User: The target is a nucleotidyltransferase domain-containing protein from the Terrabacteria group: MDLRQNVIESIRTLAKRNGVCKVILFGSRARGDNSARSDIDFAASGGNVAKFALDVDEETPALLSYDVVDLDRPVRQELIQDIRRDGVVLFEQQKA

The starting antibody Fv, numbered sequentially along each chain, is: VH: QVQLVQSGAEVKKPGSSVKVSCKASGGIFEFRGLQISWVRQAPGQGLEWMGGIIIIFDITNYAQKFQGRVTITADESTSTAYMELSSLRSEDTAVYYCARLDVGSRLNVWGQGTTVTVSS VL: DIQMTQSPSSVSTSVGDRVTITCRASQDINNYLAWYQQKPGKAPKLLIYDADNLQSGVPSRFSGSGSGTDFTLTISTLQPEDFATYYCQQALDYPLTFGGGTKVDIK

Reply: Every structure and outcome here reflects a computed view of the interface, not a laboratory measurement.

User: Heavy F57 in CDR-H2 rests against target I24, I80 and I83. How does F57R alter recognition of the target?

Reply: Predicted recognition worsens sharply, and the model cannot place the variant with confidence. The likely problem is that a charged side chain replaces a ring suited to a hydrophobic isoleucine patch. The starting design remains the baseline.

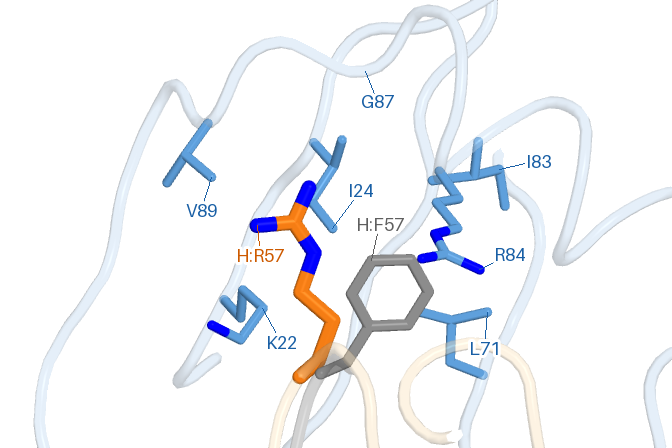
Heavy F57R is overlaid on the baseline pose, with the old side chain gray, the new one orange and target residues, including I24, L71 and I83, blue. Dashes in these pictures mark polar contacts in a single prediction; some don't hold up in repeat predictions, and the text doesn't count them.

User: Heavy I59, in the same loop, contacts target S45 and L71. Is the antibody a worse binder after I59Y?

Reply: Yes, it is predicted to bind far worse, so isoleucine stays. No reliable pose emerges to show why, though tyrosine may be too bulky for this spot.

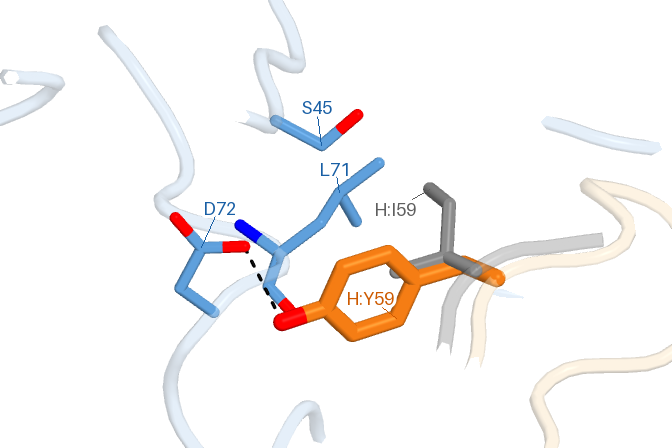
Heavy I59Y is shown with target S45, L71 and D72.

User: Heavy R106 in CDR-H3 has no consistent contact with the target. Suppose R106S is introduced. What happens to binding?

Reply: It is expected to improve greatly, and this variant becomes the baseline. Serine makes no lasting contact either, and heavy V103 stops touching target E78, so the contacts do not explain the gain. Removing a positive charge may ease the approach to a site rich in arginines, or the loop may settle differently.

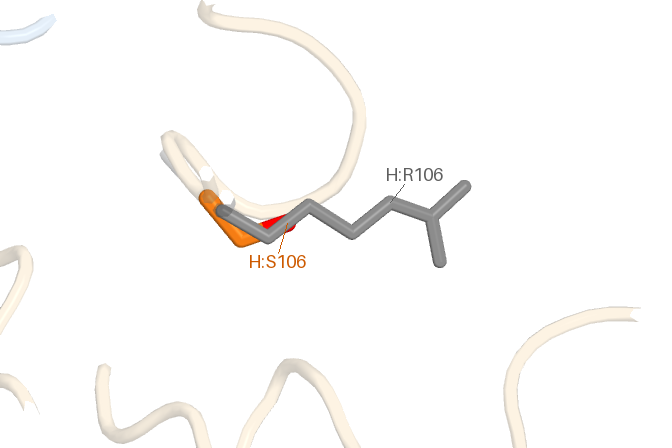
Heavy R106S is shown with no target residue near enough to draw.

User: Light Y94 in CDR-L3 lies against the target loop at D72, R73 and P74. What does Y94R do to recognition?

Reply: Modelled recognition becomes much worse, and the swap is dropped. Arginine reaches the same residues and adds hydrogen bonds to the backbone of target D72 and R73. Those bonds apparently cannot make up for losing the flat ring and putting a positive charge beside target R73.

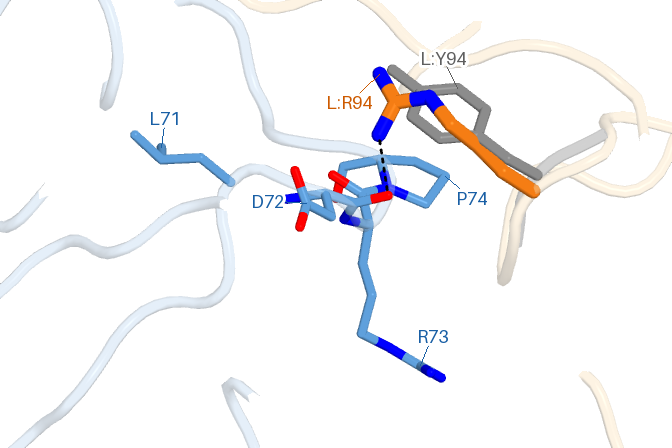
Light Y94R is shown with target L71, D72, R73 and P74.

User: Heavy I56 in CDR-H2 leans on target R84. Does I56N bind worse than the baseline?

Reply: No, predicted binding is about the same, so the baseline holds. Asparagine keeps the contact and adds a hydrogen bond to target R84, which heavy F57 now touches too. The new bond may only repay the cost of pulling water away from the polar groups.

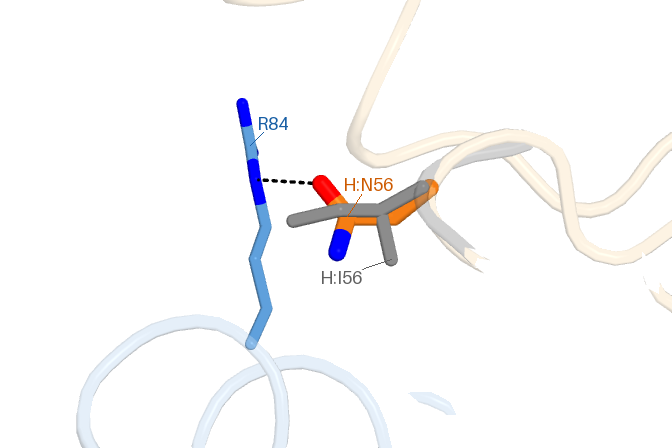
Heavy I56N is shown beside target R84.

User: In this baseline, heavy F57 contacts target I24, L71 and I83, and its backbone hydrogen bonds to target K22. Suppose the swap is F57Y. What happens?

Reply: Binding is predicted to weaken, so phenylalanine stays. Tyrosine sits against target K22, I24 and I83 and hydrogen bonds to the I83 backbone, but the L71 contact and K22 bond disappear. Together with the arginine variant, this suggests that the patch prefers a wholly nonpolar side chain.

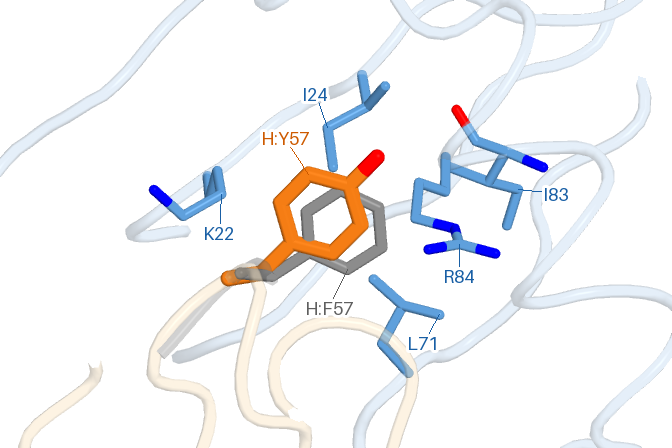
Heavy F57Y is shown among target K22, I24, L71, I83 and R84.

User: Heavy D102 in CDR-H3 sits against target Q77. How does D102P affect recognition?

Reply: Computed recognition falls steeply, and the baseline is unchanged. There is no dependable pose to inspect. Proline restricts the backbone and removes its amide hydrogen, which could distort the loop.

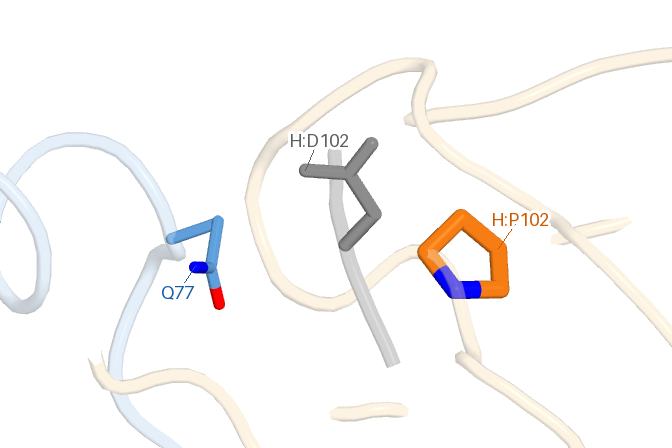
Heavy D102P is overlaid on the baseline pose near target Q77.

User: Heavy S105, also in CDR-H3, only grazes target P74, V75 and R76. Is binding worse after S105L?

Reply: No, the variant is predicted to bind better, and S105L joins R106S in the baseline. Leucine settles against those same residues. Its larger nonpolar side chain probably fills space that serine leaves open along the target loop.

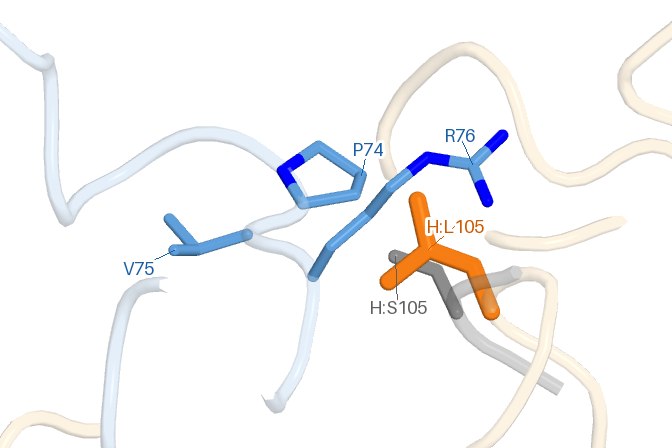
Heavy S105L is shown with target P74, V75 and R76.

User: Next door, heavy G104 just brushes target R76. Suppose G104E is added. What becomes of binding?

Reply: It is expected to weaken greatly, so glycine stays. Glutamate does form a salt bridge with target R76, which leaves the loss unexplained by contacts. The loop may need glycine's small size or backbone freedom more than it needs a charge pair.

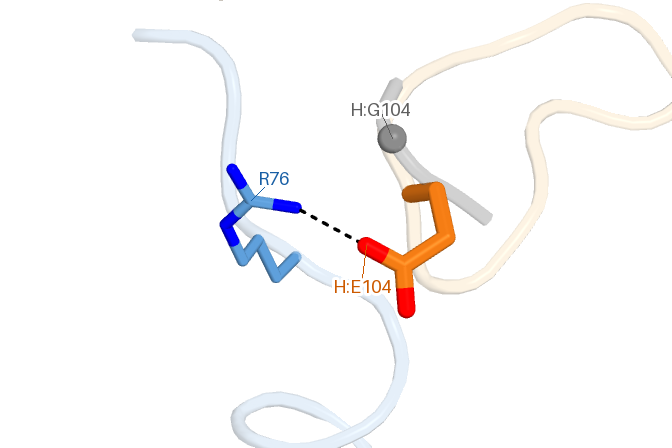
Heavy G104E is shown beside target R76.

User: Heavy G33 in CDR-H1 hydrogen bonds through its backbone to target Q77 and Q81. How does G33H change recognition?

Reply: Predicted recognition is far poorer, and the swap is discarded. Histidine contacts target R84 and hydrogen bonds to it, while the backbone keeps its bond to Q77 but loses Q81. Heavy F29 also loses both its packing and its backbone bond with target R84, so the added ring seems to disrupt an existing grip on the helix.

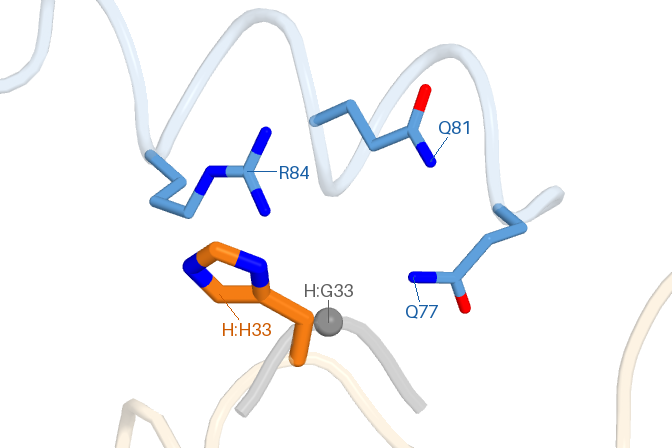
Heavy G33H is shown with target Q77, Q81 and R84.

User: Back at heavy G104, with its faint contact to target R76, does G104R give a worse binder than the baseline?

Reply: Yes, modelled binding is much worse, and glycine is kept. The complex has no trustworthy pose. Repulsion from target R76 could contribute, but since both charges fare badly here, losing glycine itself is the simpler explanation.

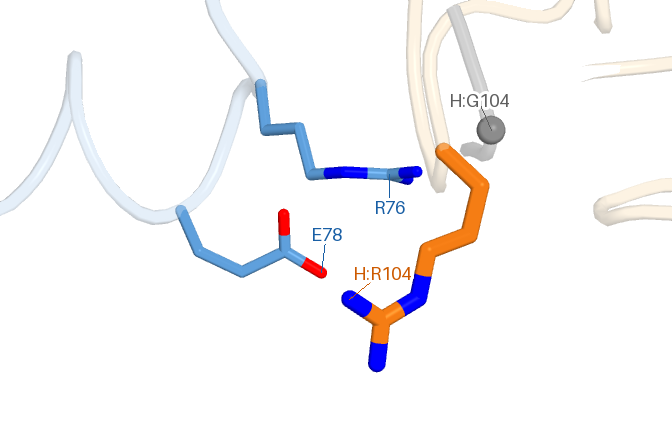
Heavy G104R is shown with target R76 and E78.

User: Heavy I54 in CDR-H2 presses against target I80. If I54S is introduced, what happens to binding?

Reply: It is predicted to weaken, so isoleucine remains. Serine hardly reaches target I80. Heavy Q35 picks up contact there, but heavy G33 loses its bond to target Q81 and heavy N61 its contact with target D72. A small polar residue probably covers this hydrophobic part of the helix poorly.

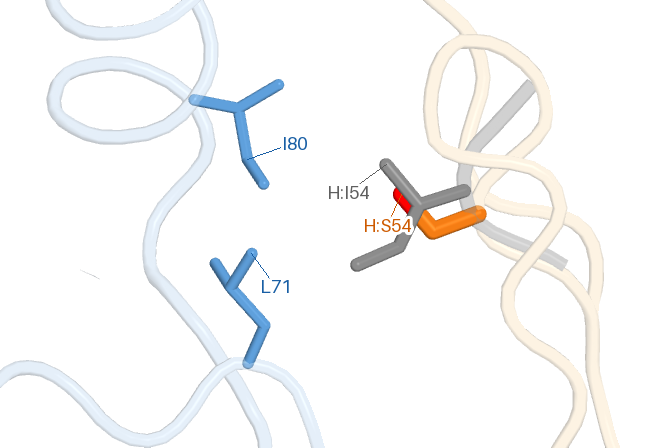
Heavy I54S is shown with target L71 and I80.

User: Returning to heavy G33 and its backbone bonds to target Q77 and Q81, how does G33W alter recognition?

Reply: Recognition worsens in the prediction, and the baseline stands. Tryptophan lies across target I80, Q81 and R84 and retains the Q77 bond. As with histidine, the Q81 bond goes and heavy F29 lets go of target R84, suggesting that a ring here displaces useful contacts. Size alone cannot be the reason, since the larger tryptophan costs less.

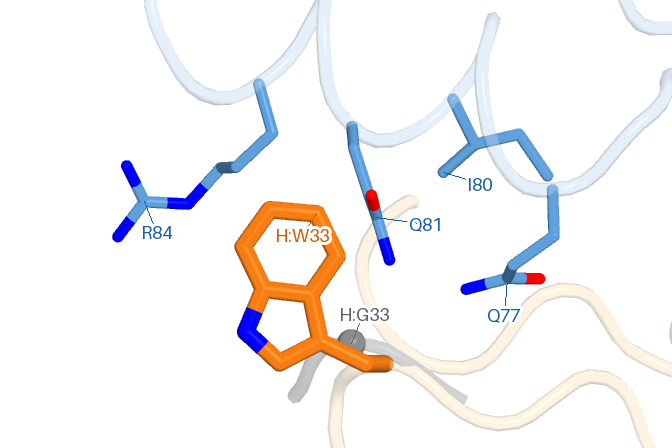
Heavy G33W is shown among target Q77, I80, Q81 and R84.

User: Light Y94 still covers target D72, R73 and P74. Is the antibody a worse binder with Y94I?

Reply: Yes, its computed binding is far worse, so tyrosine stays. Isoleucine contacts target R73 and P74 but misses D72, and heavy F29 no longer rests on target R84. Hydrophobicity alone seems unable to replace the ring's reach and shape.

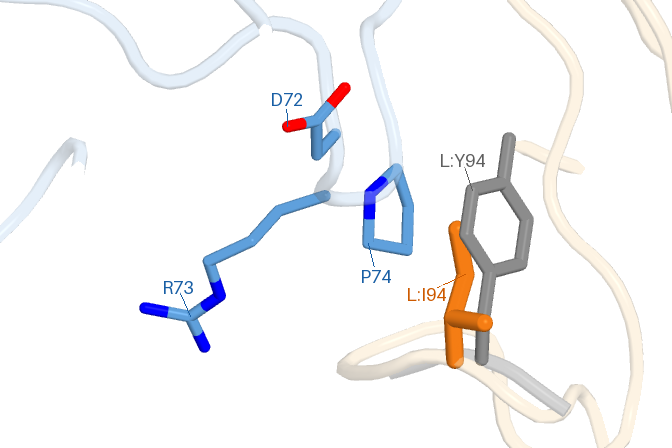
Light Y94I is shown with target D72, R73 and P74.

User: Heavy D102 now only skims target Q77. Suppose the swap is D102E. What happens to binding?

Reply: Little change is predicted, and aspartate is retained. Glutamate also just skims target Q77. The heavy G104 backbone gains hydrogen bonds to target E78 and the Q77 backbone, and heavy Q35 meets target I80. Meanwhile heavy F29, F57 and N61 lose packing with target R84, I80 and D72, respectively. The gains and losses plausibly cancel.

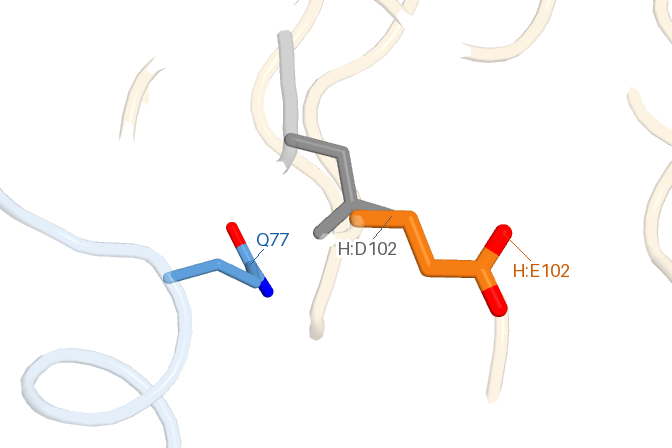
Heavy D102E is shown beside target Q77.

User: At light Y94 again, against target D72, R73 and P74, what does Y94T do to recognition?

Reply: Modelled recognition declines, and the swap is not kept. Threonine touches target R73 and P74, and both it and heavy N61 hydrogen bond to the target D72 backbone, while heavy G33 loses its bond to target Q81. It costs less than arginine or isoleucine, but all three point to a preference for tyrosine's broad ring.

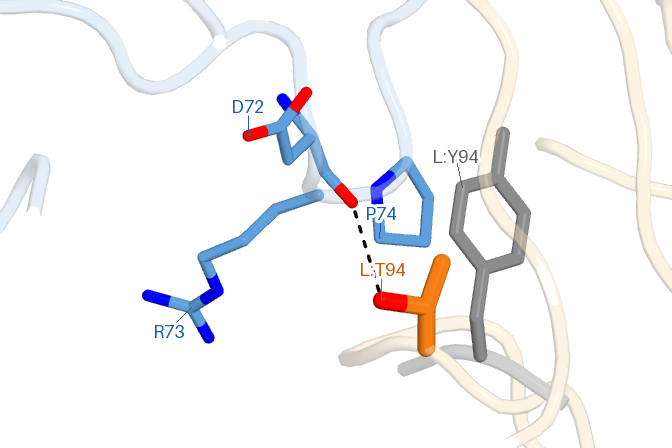
Light Y94T is shown with target D72, R73 and P74.

User: Heavy L34 in CDR-H1 makes only marginal contact with target Q77. Is L34P worse than the baseline?

Reply: Yes, it is expected to bind worse, so leucine stays. Proline's contact is just as marginal, but heavy F29 loses its hold on target R84 and heavy G33 its bond to target Q81, although heavy I56 gains contact with target I80. Proline probably reshapes the CDR-H1 backbone on which those bonds depend.

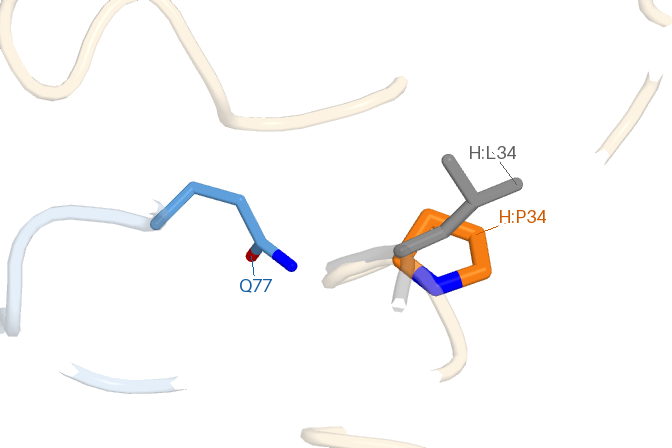
Heavy L34P is shown near target Q77.

User: Heavy I56 rests on target R84. Suppose I56V is introduced. How does binding respond?

Reply: It is predicted to improve, and the swap enters the baseline. Valine rests on target R84 too, so the contacts offer no clear reason. A similarly branched side chain that is one carbon smaller may fit more comfortably.

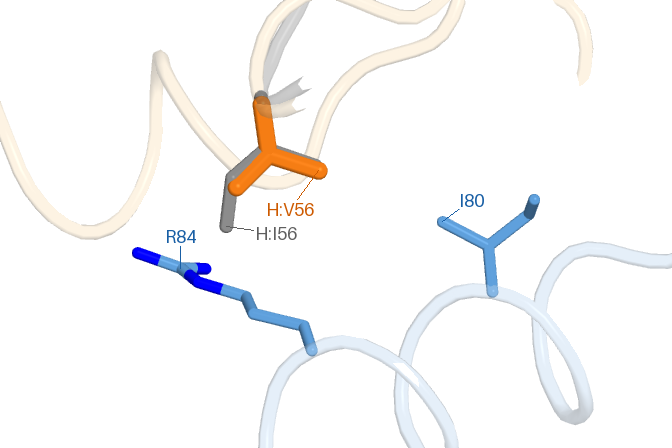
Heavy I56V is shown with target I80 and R84.

User: Which design is best overall, and what does this target want from a binder?

Reply: The best carries heavy I56V/S105L/R106S and an unchanged light chain. Its interface is modelled with confidence, and it is predicted to bind far better than the start: VH: QVQLVQSGAEVKKPGSSVKVSCKASGGIFEFRGLQISWVRQAPGQGLEWMGGIIIVFDITNYAQKFQGRVTITADESTSTAYMELSSLRSEDTAVYYCARLDVGLSLNVWGQGTTVTVSS VL: DIQMTQSPSSVSTSVGDRVTITCRASQDINNYLAWYQQKPGKAPKLLIYDADNLQSGVPSRFSGSGSGTDFTLTISTLQPEDFATYYCQQALDYPLTFGGGTKVDIK

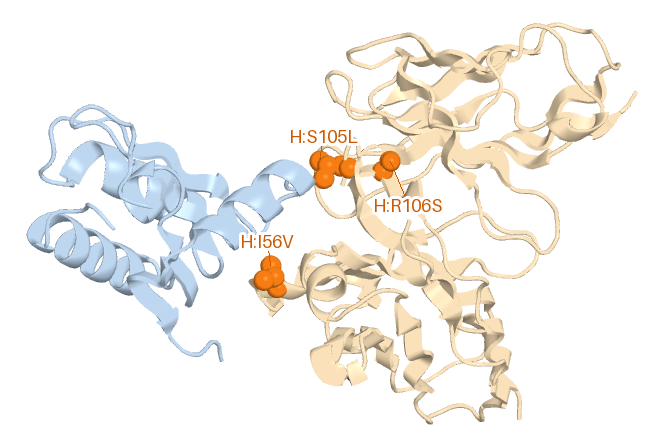
The whole final complex is shown with the target pale blue, the binder pale orange and side chains that differ from the start as orange spheres.

The predictions favor nonpolar side chains of the right size in CDR-H2. Heavy F57 covers target I24, I80, I83 and R84, heavy I54 meets target I80, heavy I59 meets target S45 and L71, and the compact heavy V56 sits on target R84.

Along the target loop from D72 to R76, they favor an aromatic ring at light Y94 and leucine over serine at heavy 105. In the final model, light D93 and D50 form salt bridges with target R73 and R76, respectively, and light Y32 also contacts R76, though no swap tests these positions.

The target helix is held by backbone hydrogen bonds from heavy F29 to R84 and from heavy G33 to Q77 and Q81, while heavy Q35 bonds to target Q77 and the V75 backbone. Glycine is preferred at heavy 33 and 104, either acidic residue serves at heavy 102, and serine is much better than arginine at heavy 106.

The predictions argue against proline at heavy 34 or 102, polar replacements at heavy 54 or 57, tyrosine at heavy 59, and arginine at each position where it is introduced. They also caution against giving up a well-fitted ring or a loop glycine for an extra hydrogen bond or salt bridge.